# Design review: a nanobody against a bacterial HTH luxR-type domain-containing protein

Target, a bacterial HTH luxR-type domain-containing protein (possibly a single domain): MDKLKNLKLNESQLDHVNVIENHLKEIISPFLQNLTTKHFDLTPREIQIATLIKEGKTTKEITEYLNISATAVDFHRKNIRSKLGIKNEKTNLRSLLLSMST

Starting nanobody, numbered sequentially along the chain: QVQLVQSGGGLVQAGGSLRLSCAASVRGFIIDLMGWYRQAPGKQRELVADIINGVIPTYADSGKGRFTISRDNAKNTVYLQMNRLKPEDTAVYYCHALDDNLPEGEAWGQGTQVTVSS

Folding the sequences together gives this model.
Amino acid sequence: MDKLKNLKLNESQLDHVNVIENHLKEIISPFLQNLTTKHFDLTPREIQIATLIKEGKTTKEITEYLNISATAVDFHRKNIRSKLGIKNEKTNLRSLLLSMST
Amino acid sequence: QVQLVQSGGGLVQAGGSLRLSCAASVRGFIIDLMGWYRQAPGKQRELVADIINGVIPTYADSGKGRFTISRDNAKNTVYLQMNRLKPEDTAVYYCHALDDNLPEGEAWGQGTQVTVSS
């Protein structure tokens, strides 16, 4: 959104861009803002996979959507857990990710 | 910055063998997951085999019993030995590496053509 504001816009156009930006922030939700602004150092692929996990996708569904192996998905899940600071193997990753949605 | 340099492809007759190699240009660590994927024309990329350092390899059904994945950790190099090749194995083969120490967490090779003629 910030790149759209670099255009030479009149006041009415800028107001529309600001309204759209604010609506996108509400749609994008605290989840994505928490993942990107809290310095977890998630890669773009890890953010993508975290989003799918939060949505309730299984490993099989994630492999089909991303065309990567289940081994690679499991590796990304372990890295996401590590970067989010999850030390307890019993902590449910999806539950933690859902808690970031509020 | 990280390059996966692939070699070993080419044209082979059905029933033949090829060995693919993929060397990662990294220093100071051993890559956790390395693997091979393939993509035939008009099809989605699919897993062939992968291997985590120190773990028994995983194979897709299409090459099970004919293909063997191995790795040389000192060189961060992964190999795919392909035996009893079939025309259905014709594809571009891609090397994949996954490790948190890689700049974006993963890297892909440029692809190498394998063509199996009947």

All structures here were predicted, and every verdict on binding was computed from their interfaces rather than measured.

## 1. Position 33

Changing binder leucine 33 to threonine, in CDR1, was computed to be unfavorable. The substitution put a smaller, more polar side chain in place of a hydrophobic one. Neither design could be placed reliably on the target, so contacts offered no explanation, and the starting design remained the running best.

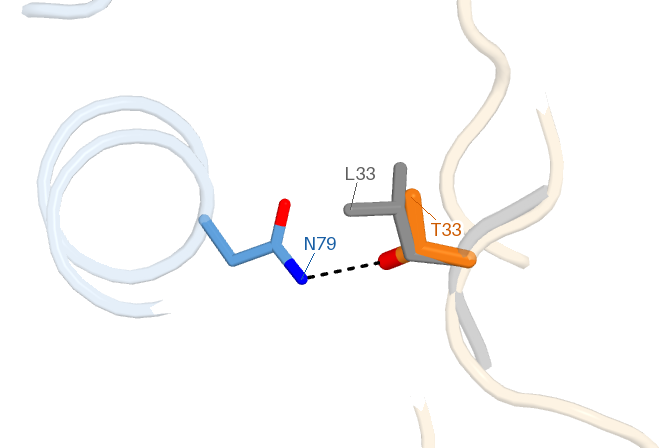
Leucine 33 to threonine near target Asn79, with the old side chain in gray overlaid on the new pose, the new one in orange and the target in blue. The close-ups each come from a single predicted structure, whose polar contacts are dashed; a bond that most other predictions lack is treated as absent in the text.

## 2. Positions 96 and 100

Two CDR3 substitutions, histidine 96 to isoleucine and aspartate 100 to alanine, left the modelled interface essentially unchanged. Both replaced polar groups with hydrocarbon, but the binder still had no dependable placement, and neither was kept.

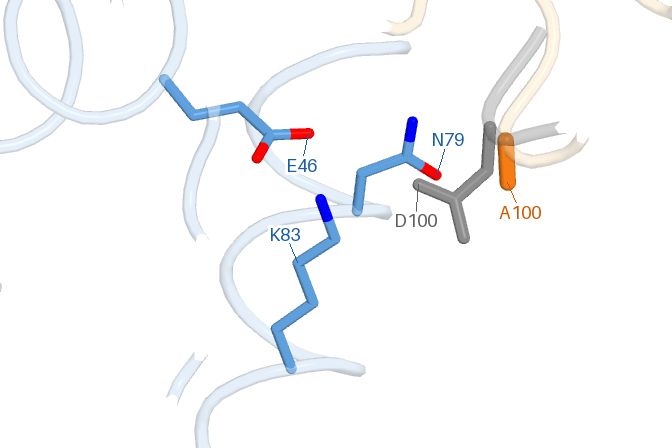
Aspartate 100 to alanine, with target Glu46, Asn79 and Lys83.

## 3. Position 98

The modelled interface deteriorated on changing binder leucine 98 to phenylalanine. This CDR3 side chain stayed hydrophobic but became larger and aromatic. With the binding geometry unresolved, the setback could not be traced to a contact.

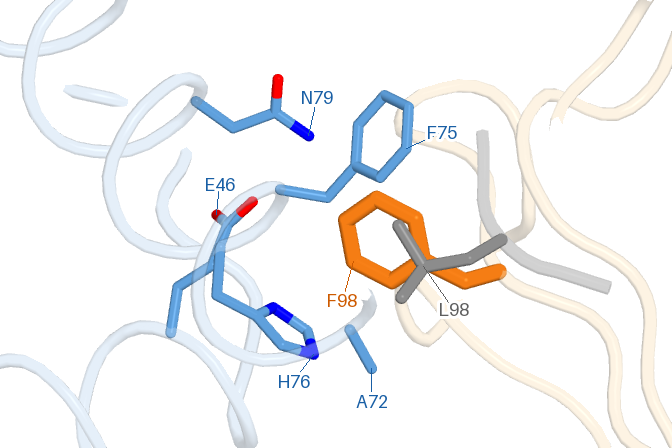
Leucine 98 to phenylalanine, with target Glu46, Ala72, Phe75 and His76.

## 4. Positions 32, 96 and 98

This candidate changed binder aspartate 32 to threonine, histidine 96 to tryptophan and leucine 98 to phenylalanine, and was computed to be unfavorable. Its placement was too uncertain to interpret. Phe98 had already fared poorly alone and may have contributed again.

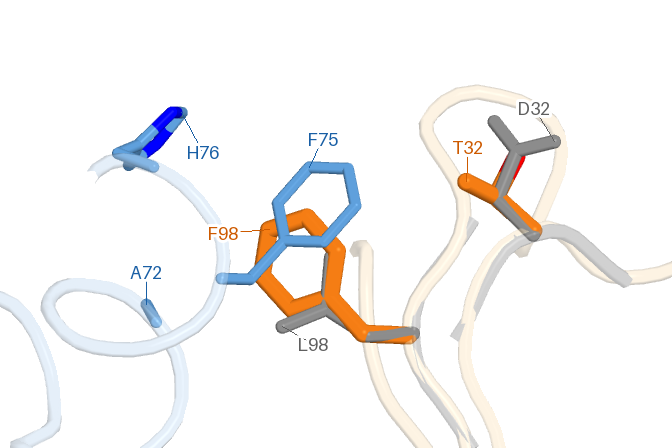
Leucine 98 to phenylalanine and aspartate 32 to threonine, with the old binder overlaid on the new pose beside target Ala72, Phe75 and His76.

## 5. Positions 29 and 98

Changing binder phenylalanine 29 to valine and leucine 98 to tyrosine made the modelled interface deteriorate. CDR1 lost an aromatic ring while CDR3 gained one. No trustworthy contacts emerged, and the effects of the two substitutions could not be separated.

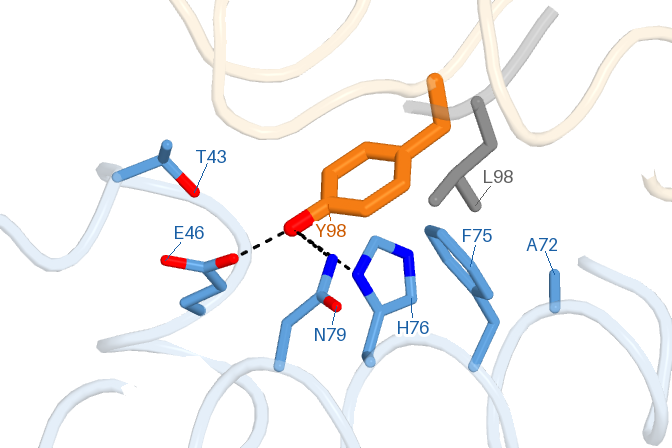
Leucine 98 to tyrosine, with target Thr43, Glu46, Phe75 and His76.

## 6. Positions 52 and 105

Isoleucine 52 to threonine in CDR2, paired with glycine 105 to tyrosine in CDR3, was computed to be unfavorable. The first reduced hydrophobic surface and the second put a large ring at a flexible position. Which mattered was unclear, since the binder's orientation remained unsettled.

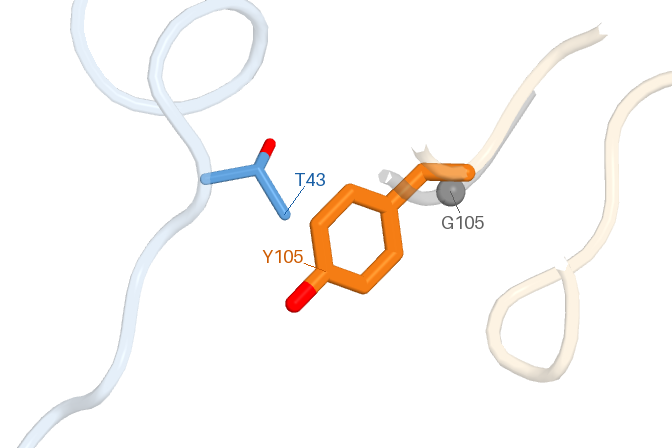
Glycine 105 to tyrosine, with target Thr43.

## 7. Position 105

Changing binder glycine 105 to glutamine was computed to be about neutral. Unlike the starting design, this candidate had interpretable contacts: Gln105 hydrogen-bonded to target Thr43 and Glu46 and rested against Thr43. An amide suits such polar partners, but the bonds brought no overall gain, and the substitution was not kept.

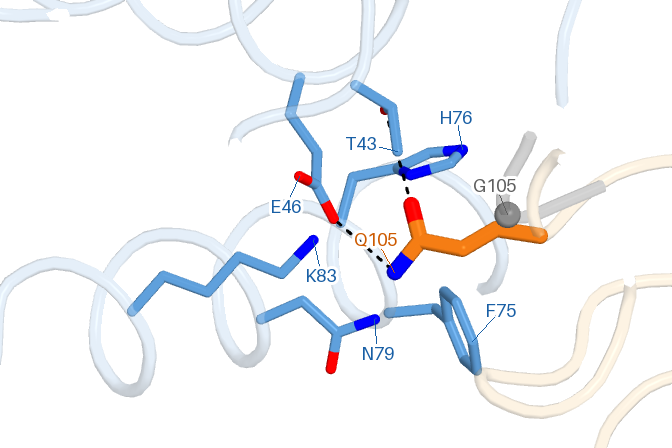
Glycine 105 to glutamine, with target residues including Thr43, Glu46 and Phe75.

## 8. Positions 32, 50 and 100

The modelled interface deteriorated when the binder took aspartate 32 to glutamate, aspartate 50 to serine and aspartate 100 to serine together. One acidic side chain grew longer and two lost their charge. There was no reliable geometry to explain the result, and the starting design was still the running best.

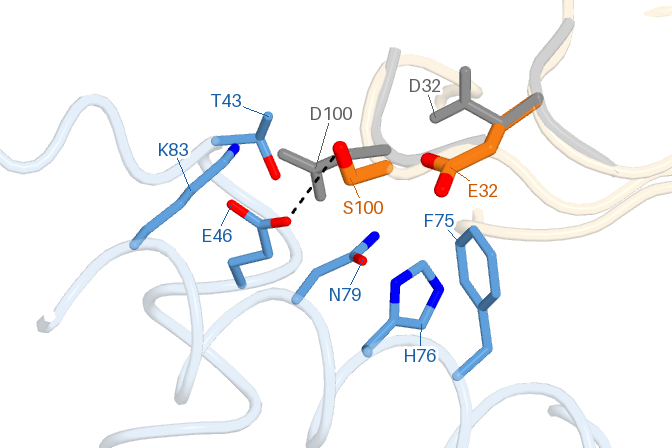
Aspartate 100 to serine and aspartate 32 to glutamate, with the old binder overlaid on the new pose beside target Glu46, Phe75, Asn79 and Lys83.

## 9. Position 32

On its own, binder aspartate 32 to glutamate was computed to be favorable and gave a new running best. The binder now had a credible placement, with Glu32 lying against target Phe75. The charge was unchanged, so the extra methylene plausibly supplied the reach to meet that ring. By inference, the trouble in candidate 8 lay with one or both serines.

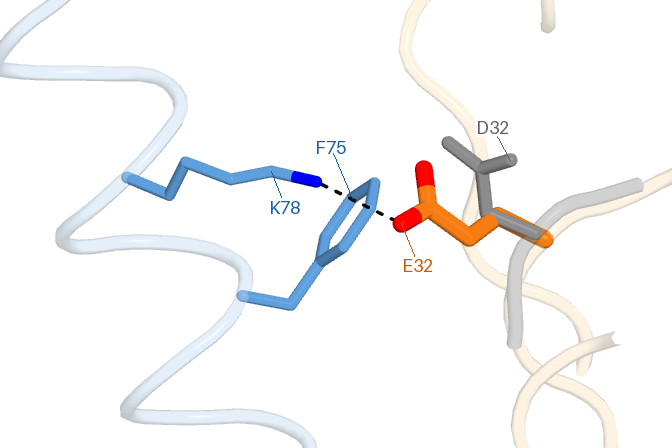
Aspartate 32 to glutamate, with target Phe75 and Lys78.

## 10. Positions 33 and 101

The modelled interface improved with binder leucine 33 to isoleucine and asparagine 101 to lysine, and both were carried forward. Leu33 had packed against target Thr71 and Ala72, whereas Ile33 met Thr71 and Phe75. Position 101 made no consistent contact in either form.

Binder Asp100 also lost a salt bridge with target Lys83 and a repulsive approach to target Glu46. Hydrophobic contact with Phe75 or relief of that repulsion could have helped, but neither substitution was isolated.

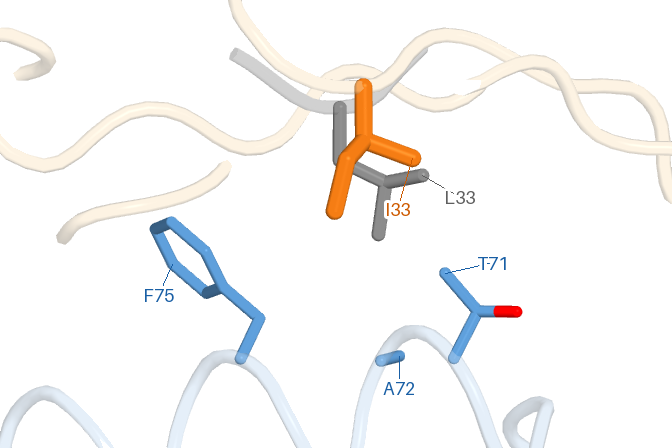
Leucine 33 to isoleucine, with target Thr71, Ala72 and Phe75.

## 11. Position 98

On the new running best, leucine 98 to phenylalanine was computed to be strongly unfavorable. Binder Leu98 had nestled against target Ala72 and Phe75, and with phenylalanine the binder lost its defined placement. The rigid ring probably fitted that space poorly and offered no compensating interaction.

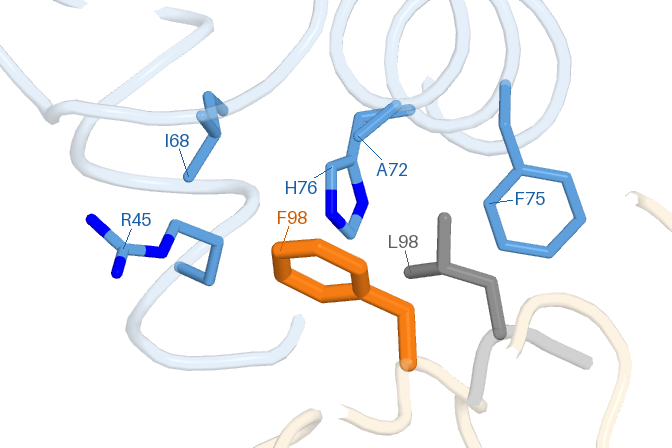
Leucine 98 to phenylalanine, with target Arg45, Ile68, Ala72, Phe75 and His76.

## 12. Positions 98, 99 and 105

With binder leucine 98 to isoleucine, aspartate 99 to glutamate and glycine 105 to leucine, the modelled interface deteriorated sharply. Leu98 had packed against target Ala72 and Phe75, while Asp99 and Gly105 had only grazed Phe75. No reliable arrangement survived. Altered branching at 98 or a reshaped CDR3 could have been responsible.

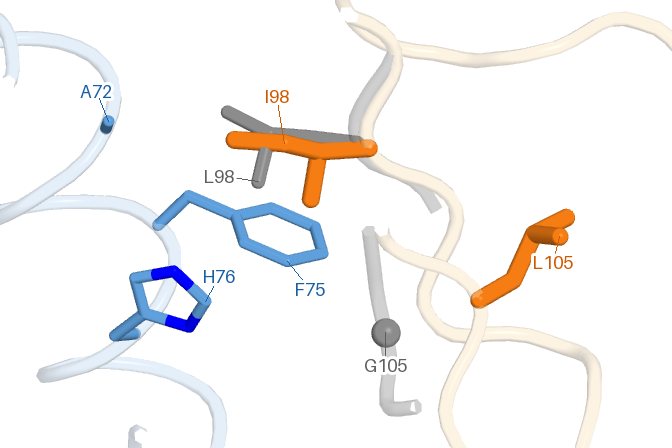
Leucine 98 to isoleucine and glycine 105 to leucine, overlaid on the earlier pose with target Ala72, Phe75 and His76.

## 13. Position 50

The single CDR2 substitution aspartate 50 to serine was computed to be highly unfavorable. Asp50 had hydrogen-bonded to target Ser69 and Thr71 and packed against Thr71, and without it the binder's position became uncertain. A carboxylate accepts hydrogen bonds well from hydroxyl groups, and the shorter, neutral serine presumably could not anchor this site. The same loss may have hurt candidate 8.

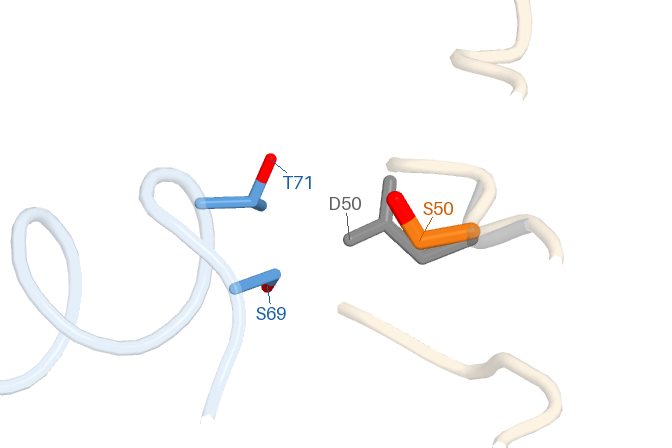
Aspartate 50 to serine, overlaid on the earlier pose with target Ser69 and Thr71.

## 14. Position 99

Changing binder aspartate 99 to arginine made the modelled interface deteriorate severely. Asp99 had merely brushed target Phe75, yet the candidate could no longer be placed with confidence. So faint a contact did not explain the loss, although the reversed charge or added bulk may have disturbed CDR3.

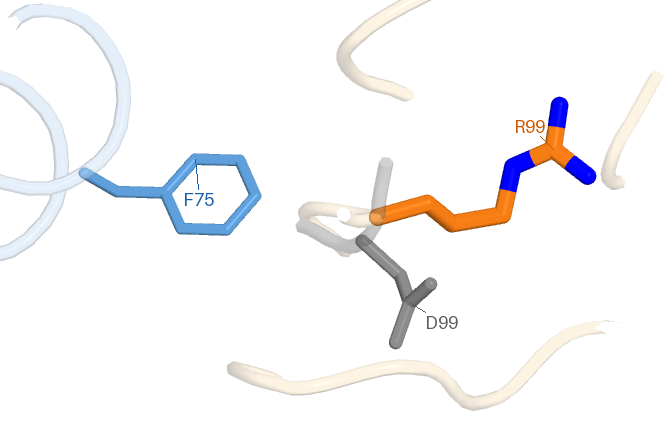
Aspartate 99 to arginine, with target Phe75.

## 15. Position 33

Binder isoleucine 33 to phenylalanine was computed to be unfavorable. The side chain kept its contact with target Thr71 but exchanged Phe75 for Ala72, and binder framework Tyr37 lost its hydrogen bond to target Ser69. The larger ring seemed to disturb the fit beyond its own position. Candidate 10 remained the running best.

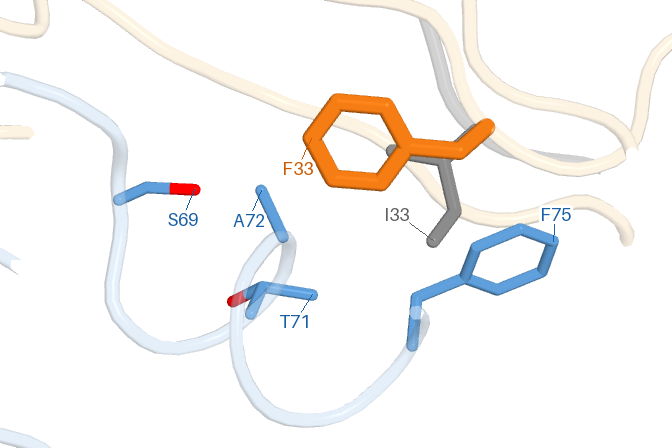
Isoleucine 33 to phenylalanine, with target Ser69, Thr71, Ala72 and Phe75.

## 16. Positions 100, 103 and 104

Aspartate 100 to serine, proline 103 to arginine and glutamate 104 to tyrosine, all in CDR3, improved the modelled interface and entered the running best. Ser100 skimmed target Phe75 and Asn79 as the aspartate had, and position 103 still made no persistent contact. Tyr104 kept a light touch on target Thr43 and added one on Pro44.

These small differences explained little. A less negative loop may have suited the surface around target Glu46, but no single substitution could be credited.

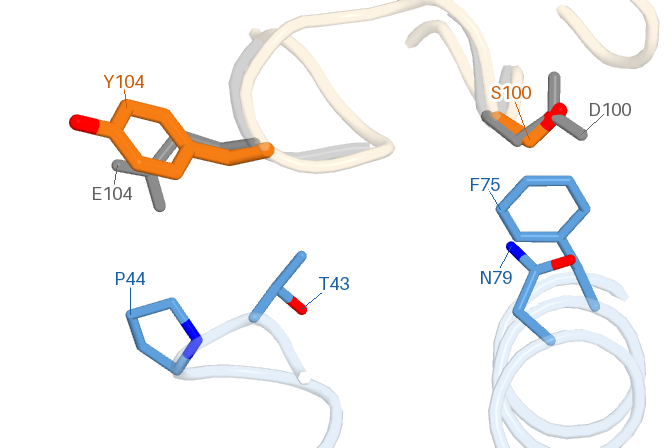
Aspartate 100 to serine and glutamate 104 to tyrosine, with target Thr43, Pro44, Phe75 and Asn79.

## 17. Positions 33 and 52

Together, binder isoleucine 33 to asparagine and isoleucine 52 to threonine were computed to be strongly unfavorable. Ile33 had packed against target Thr71 and Phe75, but Asn33 hardly reached Thr71. Thr52 lost the contact Ile52 had made with that residue, and binder Asp50 lost both its hydrogen bond and its packing there. The two isoleucines apparently formed a hydrophobic surface around Thr71 that smaller, polar side chains could not maintain.

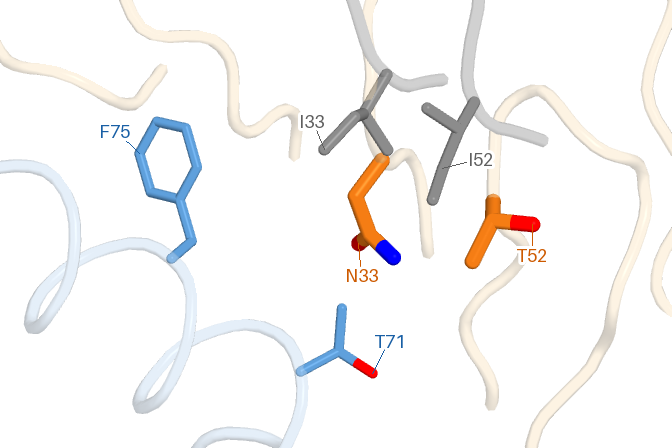
Isoleucine 33 to asparagine and isoleucine 52 to threonine, with target Thr71 and Phe75.

## 18. Positions 58 and 98

Changing binder threonine 58 to serine and leucine 98 to tyrosine improved the modelled interface, and both were kept. Where Leu98 had lain against target Ala72 and Phe75, Tyr98 hydrogen-bonded to target Thr43 and Glu46 and packed against Thr43, Arg45 and His76. Ser58 lightly touched target Ser69 and Thr71, while Thr58 had made no regular contact.

The binder also shifted. Its Tyr37 left target Ile68 and the Ser69 backbone to pack against Asn67 and hydrogen-bond to that residue's backbone. The backbone of the binder's own Arg45 also bonded to Asn67, and binder Ile33 lost its packing against target Thr71.

The tyrosine hydroxyl may have secured a polar site that phenylalanine could not. However, Tyr98 was never tested alone and had been part of unfavorable candidate 5, so any benefit probably depended on the surrounding sequence.

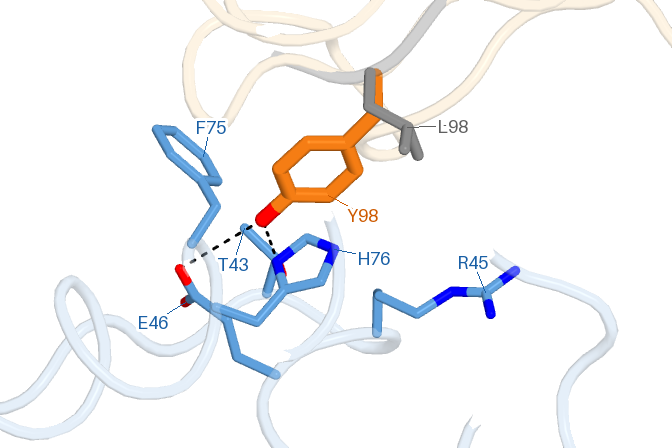
Leucine 98 to tyrosine, with the old binder overlaid on the new pose beside target Thr43, Arg45, Glu46, Phe75 and His76.

## 19. Positions 33 and 52

The modelled interface deteriorated with binder isoleucine 33 to leucine and isoleucine 52 to leucine, and neither was retained. Position 33 still met target Ala72 and Phe75, while position 52 kept Thr71 and Phe75 but lost Ala72. Binder Tyr98 gained packing against target Glu46 and Phe75, and binder Tyr37 lost its packing against target Asn67. Since leucine and isoleucine are isomers, shape was the likely cause.

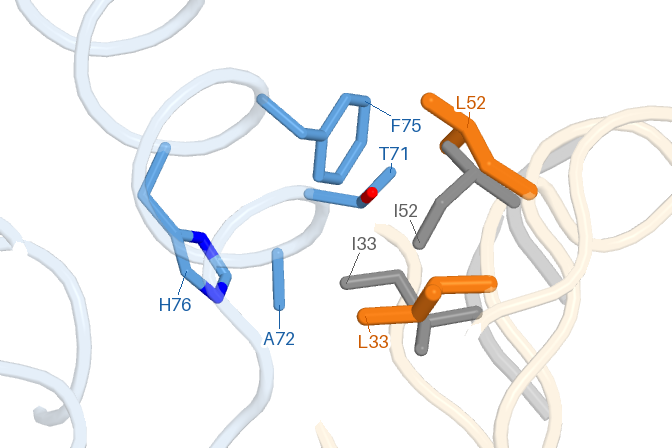
Isoleucine 52 to leucine and isoleucine 33 to leucine, with target Thr71, Ala72, Phe75 and His76.

## The resulting design and what the predictions favored

Candidate 18 was the best design overall: QVQLVQSGGGLVQAGGSLRLSCAASVRGFIIEIMGWYRQAPGKQRELVADIINGVIPSYADSGKGRFTISRDNAKNTVYLQMNRLKPEDTAVYYCHAYDSKLRYGEAWGQGTQVTVSS

It carried Glu32, Ile33, Ser58, Tyr98, Ser100, Lys101, Arg103 and Tyr104. Its modelled interface was greatly improved over the start, though predicted with only moderate confidence.

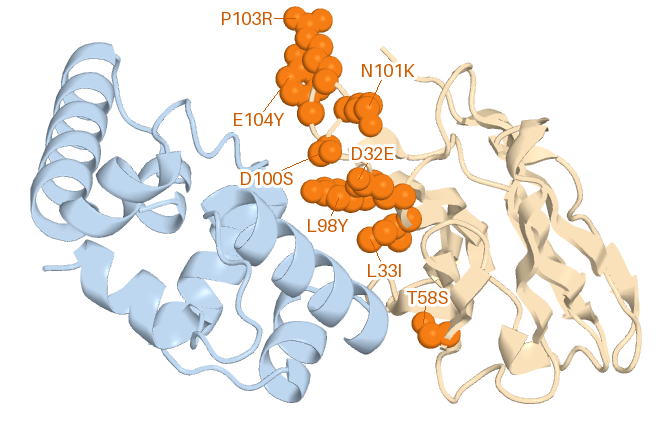
The whole final complex, with the target in pale blue, the binder in pale orange and the side chains that differ from the start as orange spheres.

The predictions favored a compact hydrophobic surface against the target helix bearing Thr71, Ala72 and Phe75. Isoleucines at binder positions 33 and 52 supplied it, alongside a glutamate at 32 long enough to reach Phe75. At the neighboring target loop they favored binder Asp50, hydrogen-bonded to Ser69. The framework contributed there too, with binder Tyr37 and the Arg45 backbone engaging target Asn67, and binder Leu47 covering target Ile68 and Ser69.

In the final setting, the predictions favored a ring with a hydroxyl at binder position 98, bonding to target Thr43 and Glu46, while acidic binder Glu106 formed a salt bridge with target Arg45. A less acidic stretch at binder positions 100 to 104 accompanied gains despite little direct contact.

They argued against serine at binder position 50, arginine at 99, phenylalanine at 33 or 98, and replacing both isoleucines with either polar residues or leucines.